# Side-chain swaps in a minibinder against ribosomal protein bS6

The target is the small ribosomal subunit protein bS6 from the Parcubacteria group.

Target sequence: MKHYELMYIIPLKVGQEDNNDVQEKVHQMLSNETAKITLEESLGKRKLAYPINHVRHGTYMVTEFDIEPDKLSKIQSWLRLSADILRSQLITKKLKTPEQIAREQALQEKLMKKQIKANEDQKAEAAAKAGAEPVPTTMASAELADLDKKLEEILEQEIVK

Starting minibinder sequence: SREVFERLLDELEEVADGDALARFAIMEVRDFIENGDDDEDYAEIERNFRSALRRFREARRRQ

Folding the sequences together gives this model.
């Protein structure tokens, strides 16, 4: 996988407020090609440096993602054919260092553990407030265990490779 | 003329380190060089790009 940056301008048409519909279409297209989106940022509505197709204002968008390079041609074709995008540029960006990746993963694990603890505290607090014991959902637990087994099987196959 | 905007492009590329707005300015200058009409107000467009370039140079010096 390689890391890319997509810059694009959504035209602001006369008499109509721009919306997130175009951003959602771009997000969906990237996801359909199995891209892992790492950043989506709006730089806001801005006046263009010169009128493009008689459009004077647009929304500047930046999306960063990871994708297999052989999928990139479909993304470029989609962008070229899209009538909702005024201009776009796709560039390769520098990969994060192993140290940055490890630091980011450690932070994500800490945040996940903190969120899991907060959810447990909230559930226990709600149960105490209601005065009833929590009822375990046995069918949901069995389905989760089955999913965990399938996930472990997939990971073991990937590790052997 | 387009030569002025080609020099502006070179100057923008020198200061376009990590700043998304600078990269958008570069994309817009390239688009103007390739697709700009003869009836555009070249002087105004040049002023717009030079104003952006001045801001990016000033921000870089403060770092």
């Amino acid at each position: 996988m390689k890391h890319y940056e997509l810059m694009y301008i959504i035209p602001l048409k006369v008499g109509q407020e721009d919306n997130n519909d175009v951003q959602e279409k771009v997000h969906q297209m990237l996801s359909n090609e199995t891209a892992k989106i790492t950043l989506e940022e709006s730089l806001g509505k801005r006046k263009l440096a010169y009128p493009i197709n008689h459009v004077r204002h647009g929304t500047y968008m930046v999306t960063e993602f990871d994708i297999e390079p052989d999928k990139l041609s479909k993304i470029q074709s989609w962008l070229r054919l899209s009538a909702d995008i005024l201009r776009s540029q796709l560039i390769t960006k520098k990969l994060k260092t192993p140290e940055q990746i490890a630091r980011e993963q450690a932070l994500q694990e800490k945040l996940m553990k903190k969120q899991i603890k907060a959810n447990e505290d909230q559930k226990a607090e709600a149960a105490a407030k209601a005065g009833a014991e929590p009822v375990p959902t046995t069918m949901a637990s069995a389905e989760l265990a089955d999913l965990d087994k399938k996930l472990e099987e997939i990971l073991e196959q990937e590790i052997v490779k | 003329s387009r030569e002025v905007f080609e020099r502006l492009l070179d100057e923008l590329e020198e200061v376009a380190d990590g700043d998304a707005l600078a990269r958008f300015a570069i994309m817009e200058v390239r688009d103007f060089i390739e697709n700009g009409d003869d009836d555009e107000d070249y002087a105004e467009i040049e002023r717009n790009f030079r104003s952006a370039l001045r801001r990016f140079r000033e921000a870089r010096r403060r770092q």

All structures and binding outcomes described here are computed predictions rather than measurements.

## Helix 2 and its partners on the target

The first mutant makes the swap R30K in the starting design, which serves as the reference until a mutant improves on it. Binder R30, in helix 2, only grazes target Q89. The predicted change in binding for R30K is essentially none, and the swap is set aside. The lysine has no lasting contact with the target, which suggests that the arginine's touch contributes little.

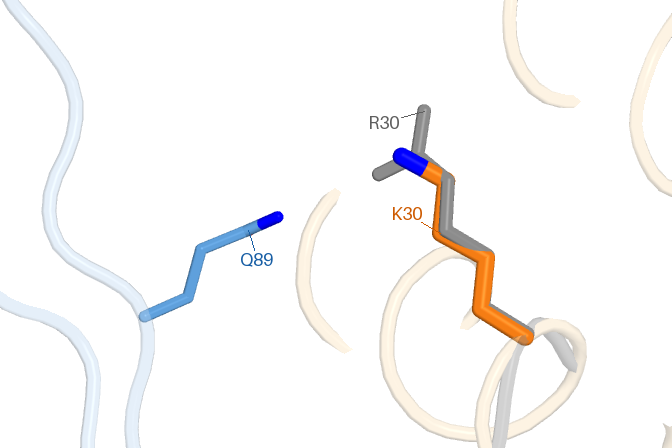
R30K beside target Q89, with the old side chain in gray, the new one in orange and the target in blue. Dashes in these pictures mark polar contacts in a single prediction; the description keeps to bonds found in a majority of the models.

D31W+I45L changes two binder residues that rest against target Y50. D31 also hydrogen-bonds to that tyrosine and forms a salt bridge with target R87. If tested, this mutant is expected to come out behind the reference. It cannot be placed reliably on the target. Tryptophan cannot supply the aspartate's negative charge, a plausible cost, although the leucine may also contribute.

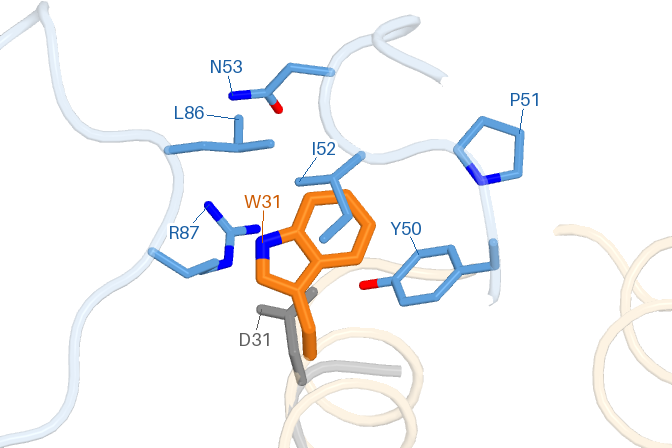
D31W laid onto the reference pose, near target Y50, P51, I52 and R87.

F24W+I45V alters the same helix 3 contact together with binder F24, whose ring lies among target M7, I9, L43, Y60 and V62. Following these swaps, the target is predicted to be bound less well than by the reference. No dependable pose emerges. The larger indole may fit this hydrophobic patch poorly, but its effect cannot be separated from that of the shorter valine.

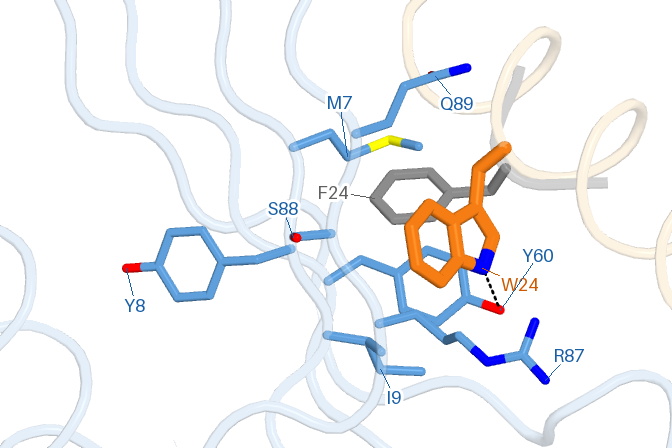
F24W among target M7, Y8, I9, Y60 and R87.

E28N shortens and neutralizes a binder glutamate that lies against target A49 and hydrogen-bonds to its backbone and to target Y60. The computed change in binding is a large decrease, and the mutant's position on the target is uncertain. Since this swap stands alone, the loss belongs to position 28, probably through reduced reach, the missing charge or both.

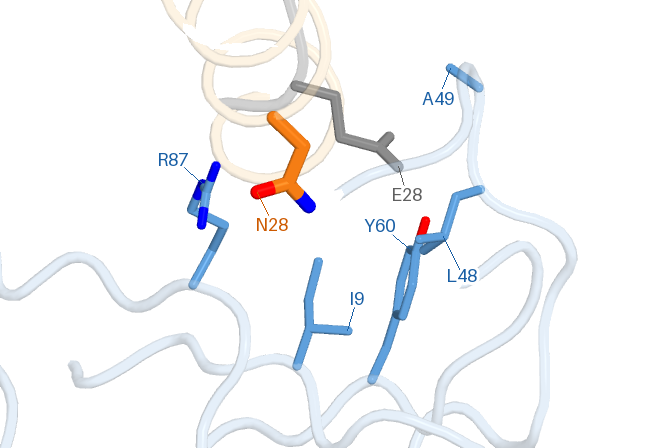
E28N laid onto the reference pose, with target I9, L48, A49, Y60 and R87.

F24N+I45V replaces the binder ring on the target's hydrophobic patch with a small amide, and again trims the isoleucine beside target Y50. In a test, it would be expected to fall far behind the reference. No reliable complex is obtained. F24W+I45V shares the valine and loses less, so asparagine appears the poorer substitute at position 24, presumably because it is too small and polar to cover the patch.

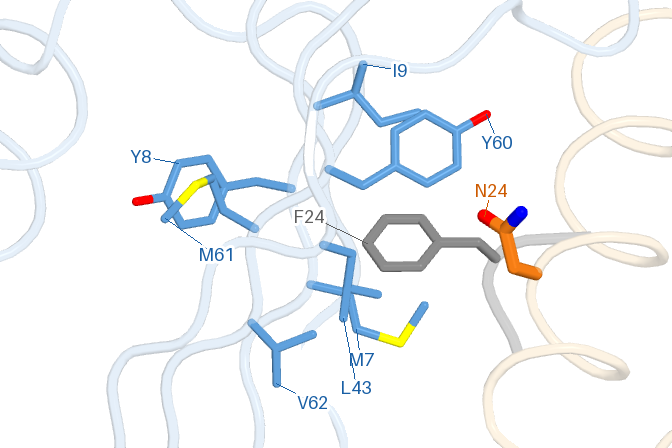
F24N laid onto the reference pose, facing target M7, I9, L43, Y60 and V62.

## The start of helix 2 and the binder's loop

A20Y+A25R enlarges two binder alanines. A20 just brushes target M7, L43 and V62, while A25 has no persistent partner. With these swaps, the target is predicted to be bound better than by the reference, and this mutant takes over that role.

Binder Y20 lies against target E5, M7 and V62 and hydrogen-bonds to target E5 and E64. Binder R25 hydrogen-bonds to target Y60 and the backbone of target K47. Nearby, binder L21 trades target L43 for Y60, and binder E28 picks up target L48. Tyrosine seems suited to a site where nonpolar surface meets acidic side chains, though either swap could account for the gain.

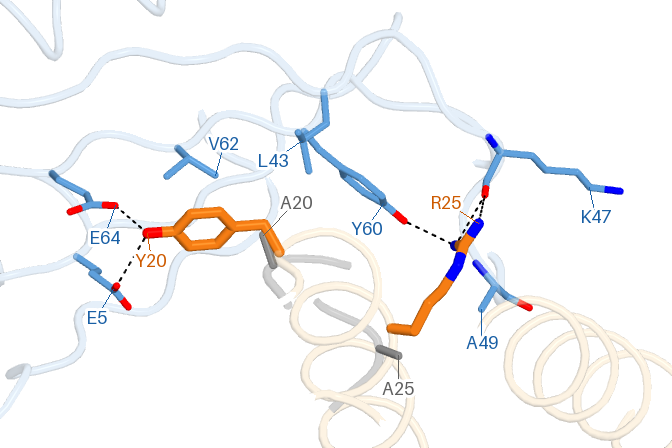
A20Y+A25R with target E5, K47, Y60, V62 and E64.

F24M+R25K changes that new arginine and binder F24, whose patch in this reference also includes target Y8. The modelled effect on binding is a decrease. Binder M24 retains only target M7 and Y60, while binder K25 keeps the hydrogen bond to target Y60 but loses the one to K47. Binder M27 gains target R87 and S88, but binder L21 and E28 lose some packing. Thinner coverage of the patch and the loss of arginine's branched donor group are both plausible causes.

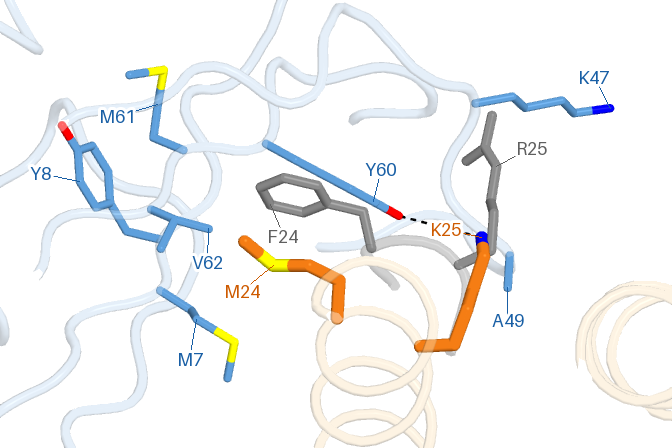
F24M+R25K with target M7, Y8, K47, Y60 and V62.

In L21M+E40Y, binder L21 starts against target R46 and Y60, and E40, in a binder loop, scarcely reaches target Y50 and P51. If tested, the mutant is predicted to come out ahead of the reference, and both swaps are carried forward.

Binder M21 spans target L43, R46 and Y60. Binder Y40 settles against target Y50 and P51 and hydrogen-bonds to the proline's backbone. Binder E28 meanwhile exchanges its packing against target L48 for Y60. The flexible methionine and the added ring probably extend the buried surface at separate sites, although their shares are unresolved.

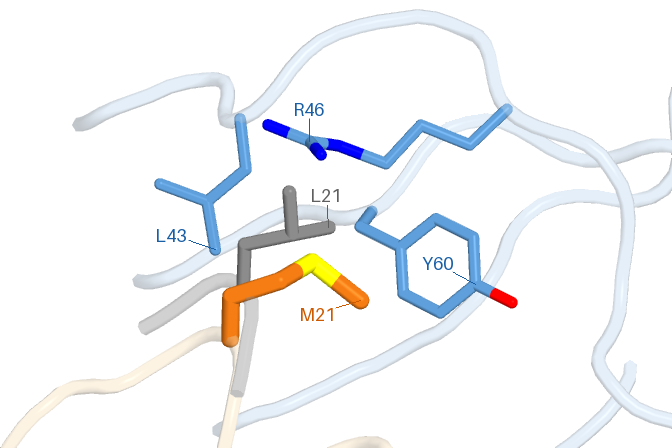
L21M against target L43, R46 and Y60.

M27K+Y40F puts a charge where binder M27 meets target I9 and Q89, and removes the hydroxyl from binder Y40, beside target Y50 and P51. After these swaps, the target is expected to be bound far more weakly than by the reference. The pose is too uncertain to yield contacts. Burying lysine beside an isoleucine may be costly, and phenylalanine cannot donate the tyrosine's hydrogen bond.

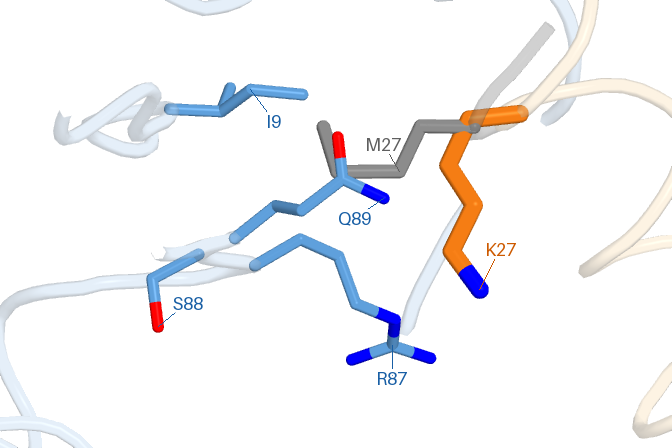
M27K laid onto the reference pose, near target I9, R87, S88 and Q89.

## Around the target's A49–P51 loop

F32V+F49Y alters two binder phenylalanines, F32 against target Y50 and F49 against target A49. The predicted change in binding is a decrease. Binder V32 still touches target Y50, but the pose shifts, and binder Y49 instead meets target L155 and hydrogen-bonds to its backbone. Binder Y40 loses its hold on target P51. The original rings may therefore help seat the binder against this loop.

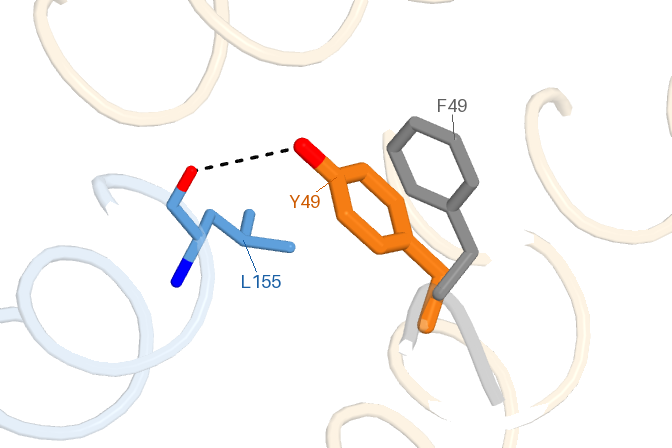
F49Y near target L155, with the reference laid onto the new pose.

F24W+F49I revisits the binder ring on the hydrophobic patch, this time along with the one beside target A49. Put to a test, the mutant is expected to trail the reference. Binder W24 reaches target R87 but gives up L43 and V62, and binder I49 has no stable contact. Although binder Y20 gains target L43 and K93, binder R23, M27 and N48 lose their respective contacts with target M7, I9 and A49. Tryptophan can thus be accommodated, but possibly at its neighbours' expense.

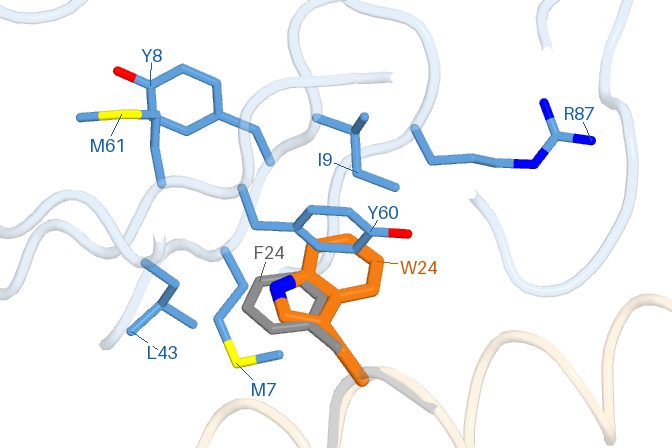
F24W among target M7, I9, L43, Y60 and R87, with the reference laid onto the new pose.

E28Q+V29L neutralizes the binder glutamate bonded to target A49 and Y60 and enlarges binder V29, which has no regular target contact. Following these swaps, the target is predicted to be bound far worse than by the reference. Binder Q28 keeps the hydrogen bonds and touches target I9, while binder L29 remains unengaged. However, the binder moves, and its D31 no longer packs against target Y50. Taken with E28N, this suggests that the carboxylate itself matters, although V29L may share the blame.

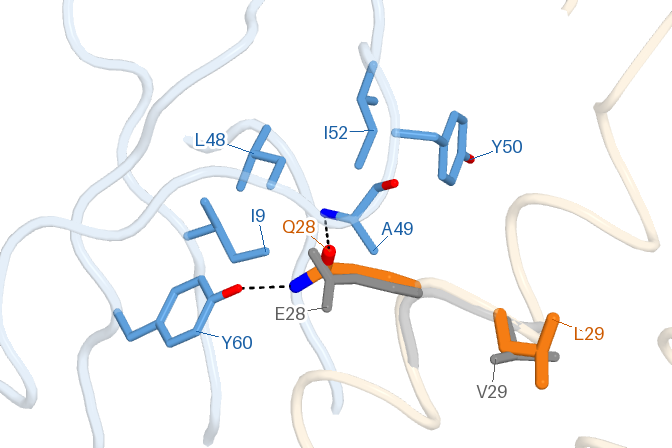
E28Q+V29L near target I9, A49, Y50 and Y60, with the reference laid onto the new pose.

F32Y+F49T returns to the binder rings that meet target Y50 and A49. The computed change in binding is a decrease. Binder Y32 stays against target Y50, but binder T49 finds no steady partner. Binder E28 gains target I9, while binder Y40 and N48 lose their hydrogen bonds to the target loop's backbone. The N48 bond also disappears in the mutant containing F49I, hinting that a ring at binder position 49 supports its neighbour.

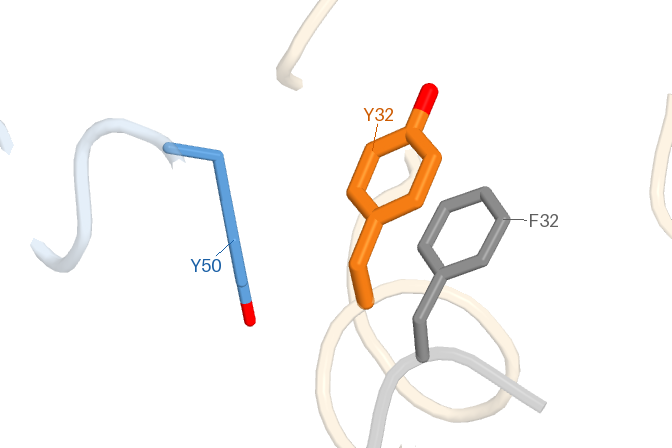
F32Y beside target Y50.

## The contact face and the scaffold behind it

I26L exchanges one isomer for another at a helix 2 position with no sustained target contact. If tested, it is expected to come out ahead of the reference, and it becomes the new one. The leucine has no sustained target contact either, so the contacts do not explain the gain. Leucine's greater preference for helices might steady this part of the binder, but that is conjecture.

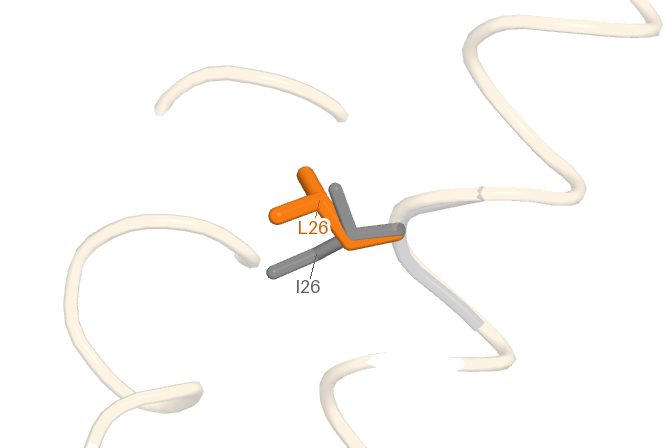
I26L with the previous reference laid onto the new pose, and no target residue near enough to draw.

E14D+F32L shortens binder E14, a helix 1 residue outside the interface, and replaces the binder's F32 ring beside target Y50. With this pair, the target is predicted to be bound less well than by the reference. Binder L32 still touches that tyrosine, but binder Y40 no longer rests on target P51. Phenylalanine's shape may suit this corner best, though aspartate could also weaken helix 1.

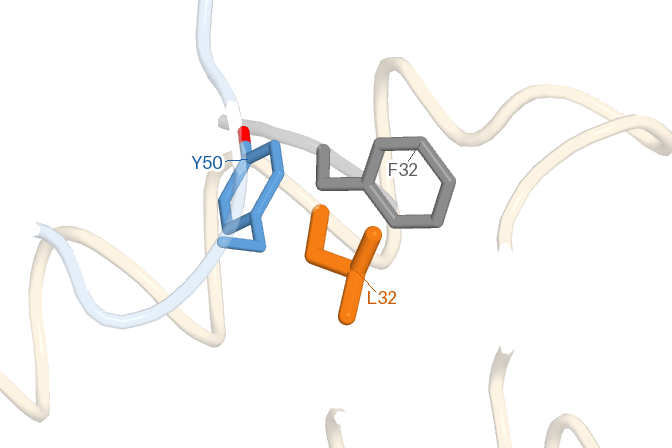
F32L beside target Y50.

M21S+E28Q shrinks the binder methionine spanning target L43, R46 and Y60, and again neutralizes the glutamate at target A49 and Y60. The modelled change in binding is a large decrease. Binder S21 only skims target L43. Binder Q28 preserves its hydrogen bonds, yet the pose moves and binder D31 loses its packing against target Y50, while binder Y20 gains target L43. A shift in both glutamine mutants points toward their shared swap, with the lost methionine surface a likely added cost.

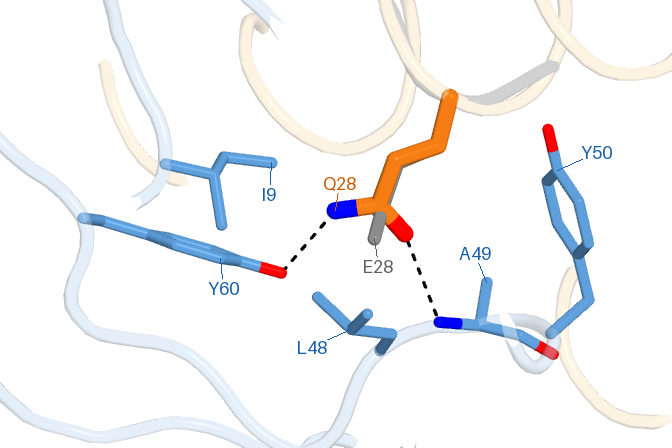
E28Q near target I9, L48, A49, Y50 and Y60, with the reference laid onto the new pose.

E3D shortens an acidic residue in binder helix 1 that has no stable contact with the target. If tested, it is predicted to come out level with the reference, and it is not retained. The aspartate likewise stays out of the interface, as seems reasonable for a conservative swap at this site.

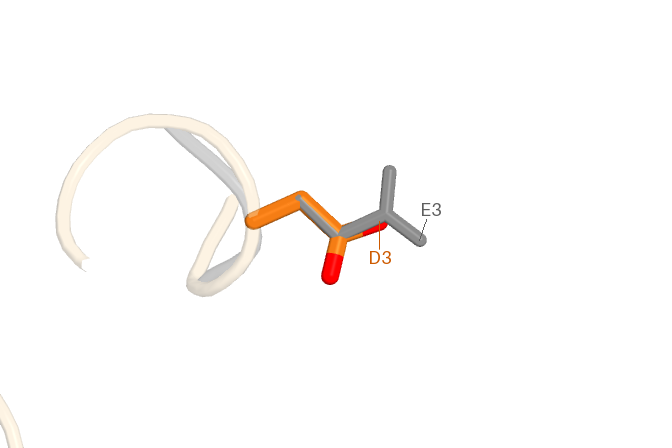
E3D with the reference laid onto the new pose, and no target residue within drawing range.

## The interface as a whole

The best design is A20Y+L21M+A25R+I26L+E40Y. It is predicted to bind far better than the starting design, and its interface is modelled with confidence.

Final sequence: SREVFERLLDELEEVADGDYMARFRLMEVRDFIENGDDDYDYAEIERNFRSALRRFREARRRQ

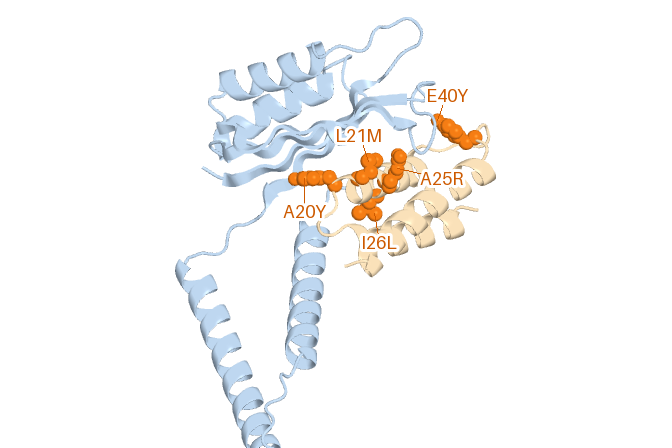
The final complex, with the target in pale blue, the binder in pale orange and the side chains that differ from the start as orange spheres.

On the target's strands, the predictions favor nonpolar side chains presented by binder helix 2. F24 covers target M7, Y8, I9, L43, Y60 and V62, flanked by methionines at binder positions 21 and 27. Polar groups border this patch: binder Y20 and R23 engage target E5, the tyrosine also reaches target E64, and binder R25 hydrogen-bonds to target Y60. Leucine is preferred to isoleucine at binder position 26, despite making no steady contact.

At the target's loop, the predictions favor glutamate at binder position 28, linking the target's A49 backbone and Y60, and aspartate at 31, linking target Y50 and R87. Binder F32, Y40 and I45 gather around target Y50, while binder N48 and F49 hold target A49.

The clearest change to avoid is replacing binder E28 with a neutral amide. On the less direct evidence of paired swaps, the predictions also disfavor replacing the binder's phenylalanines at 24, 32 and 49, placing small polar residues at 21 or 24, and introducing lysine at 27 or tryptophan at 31.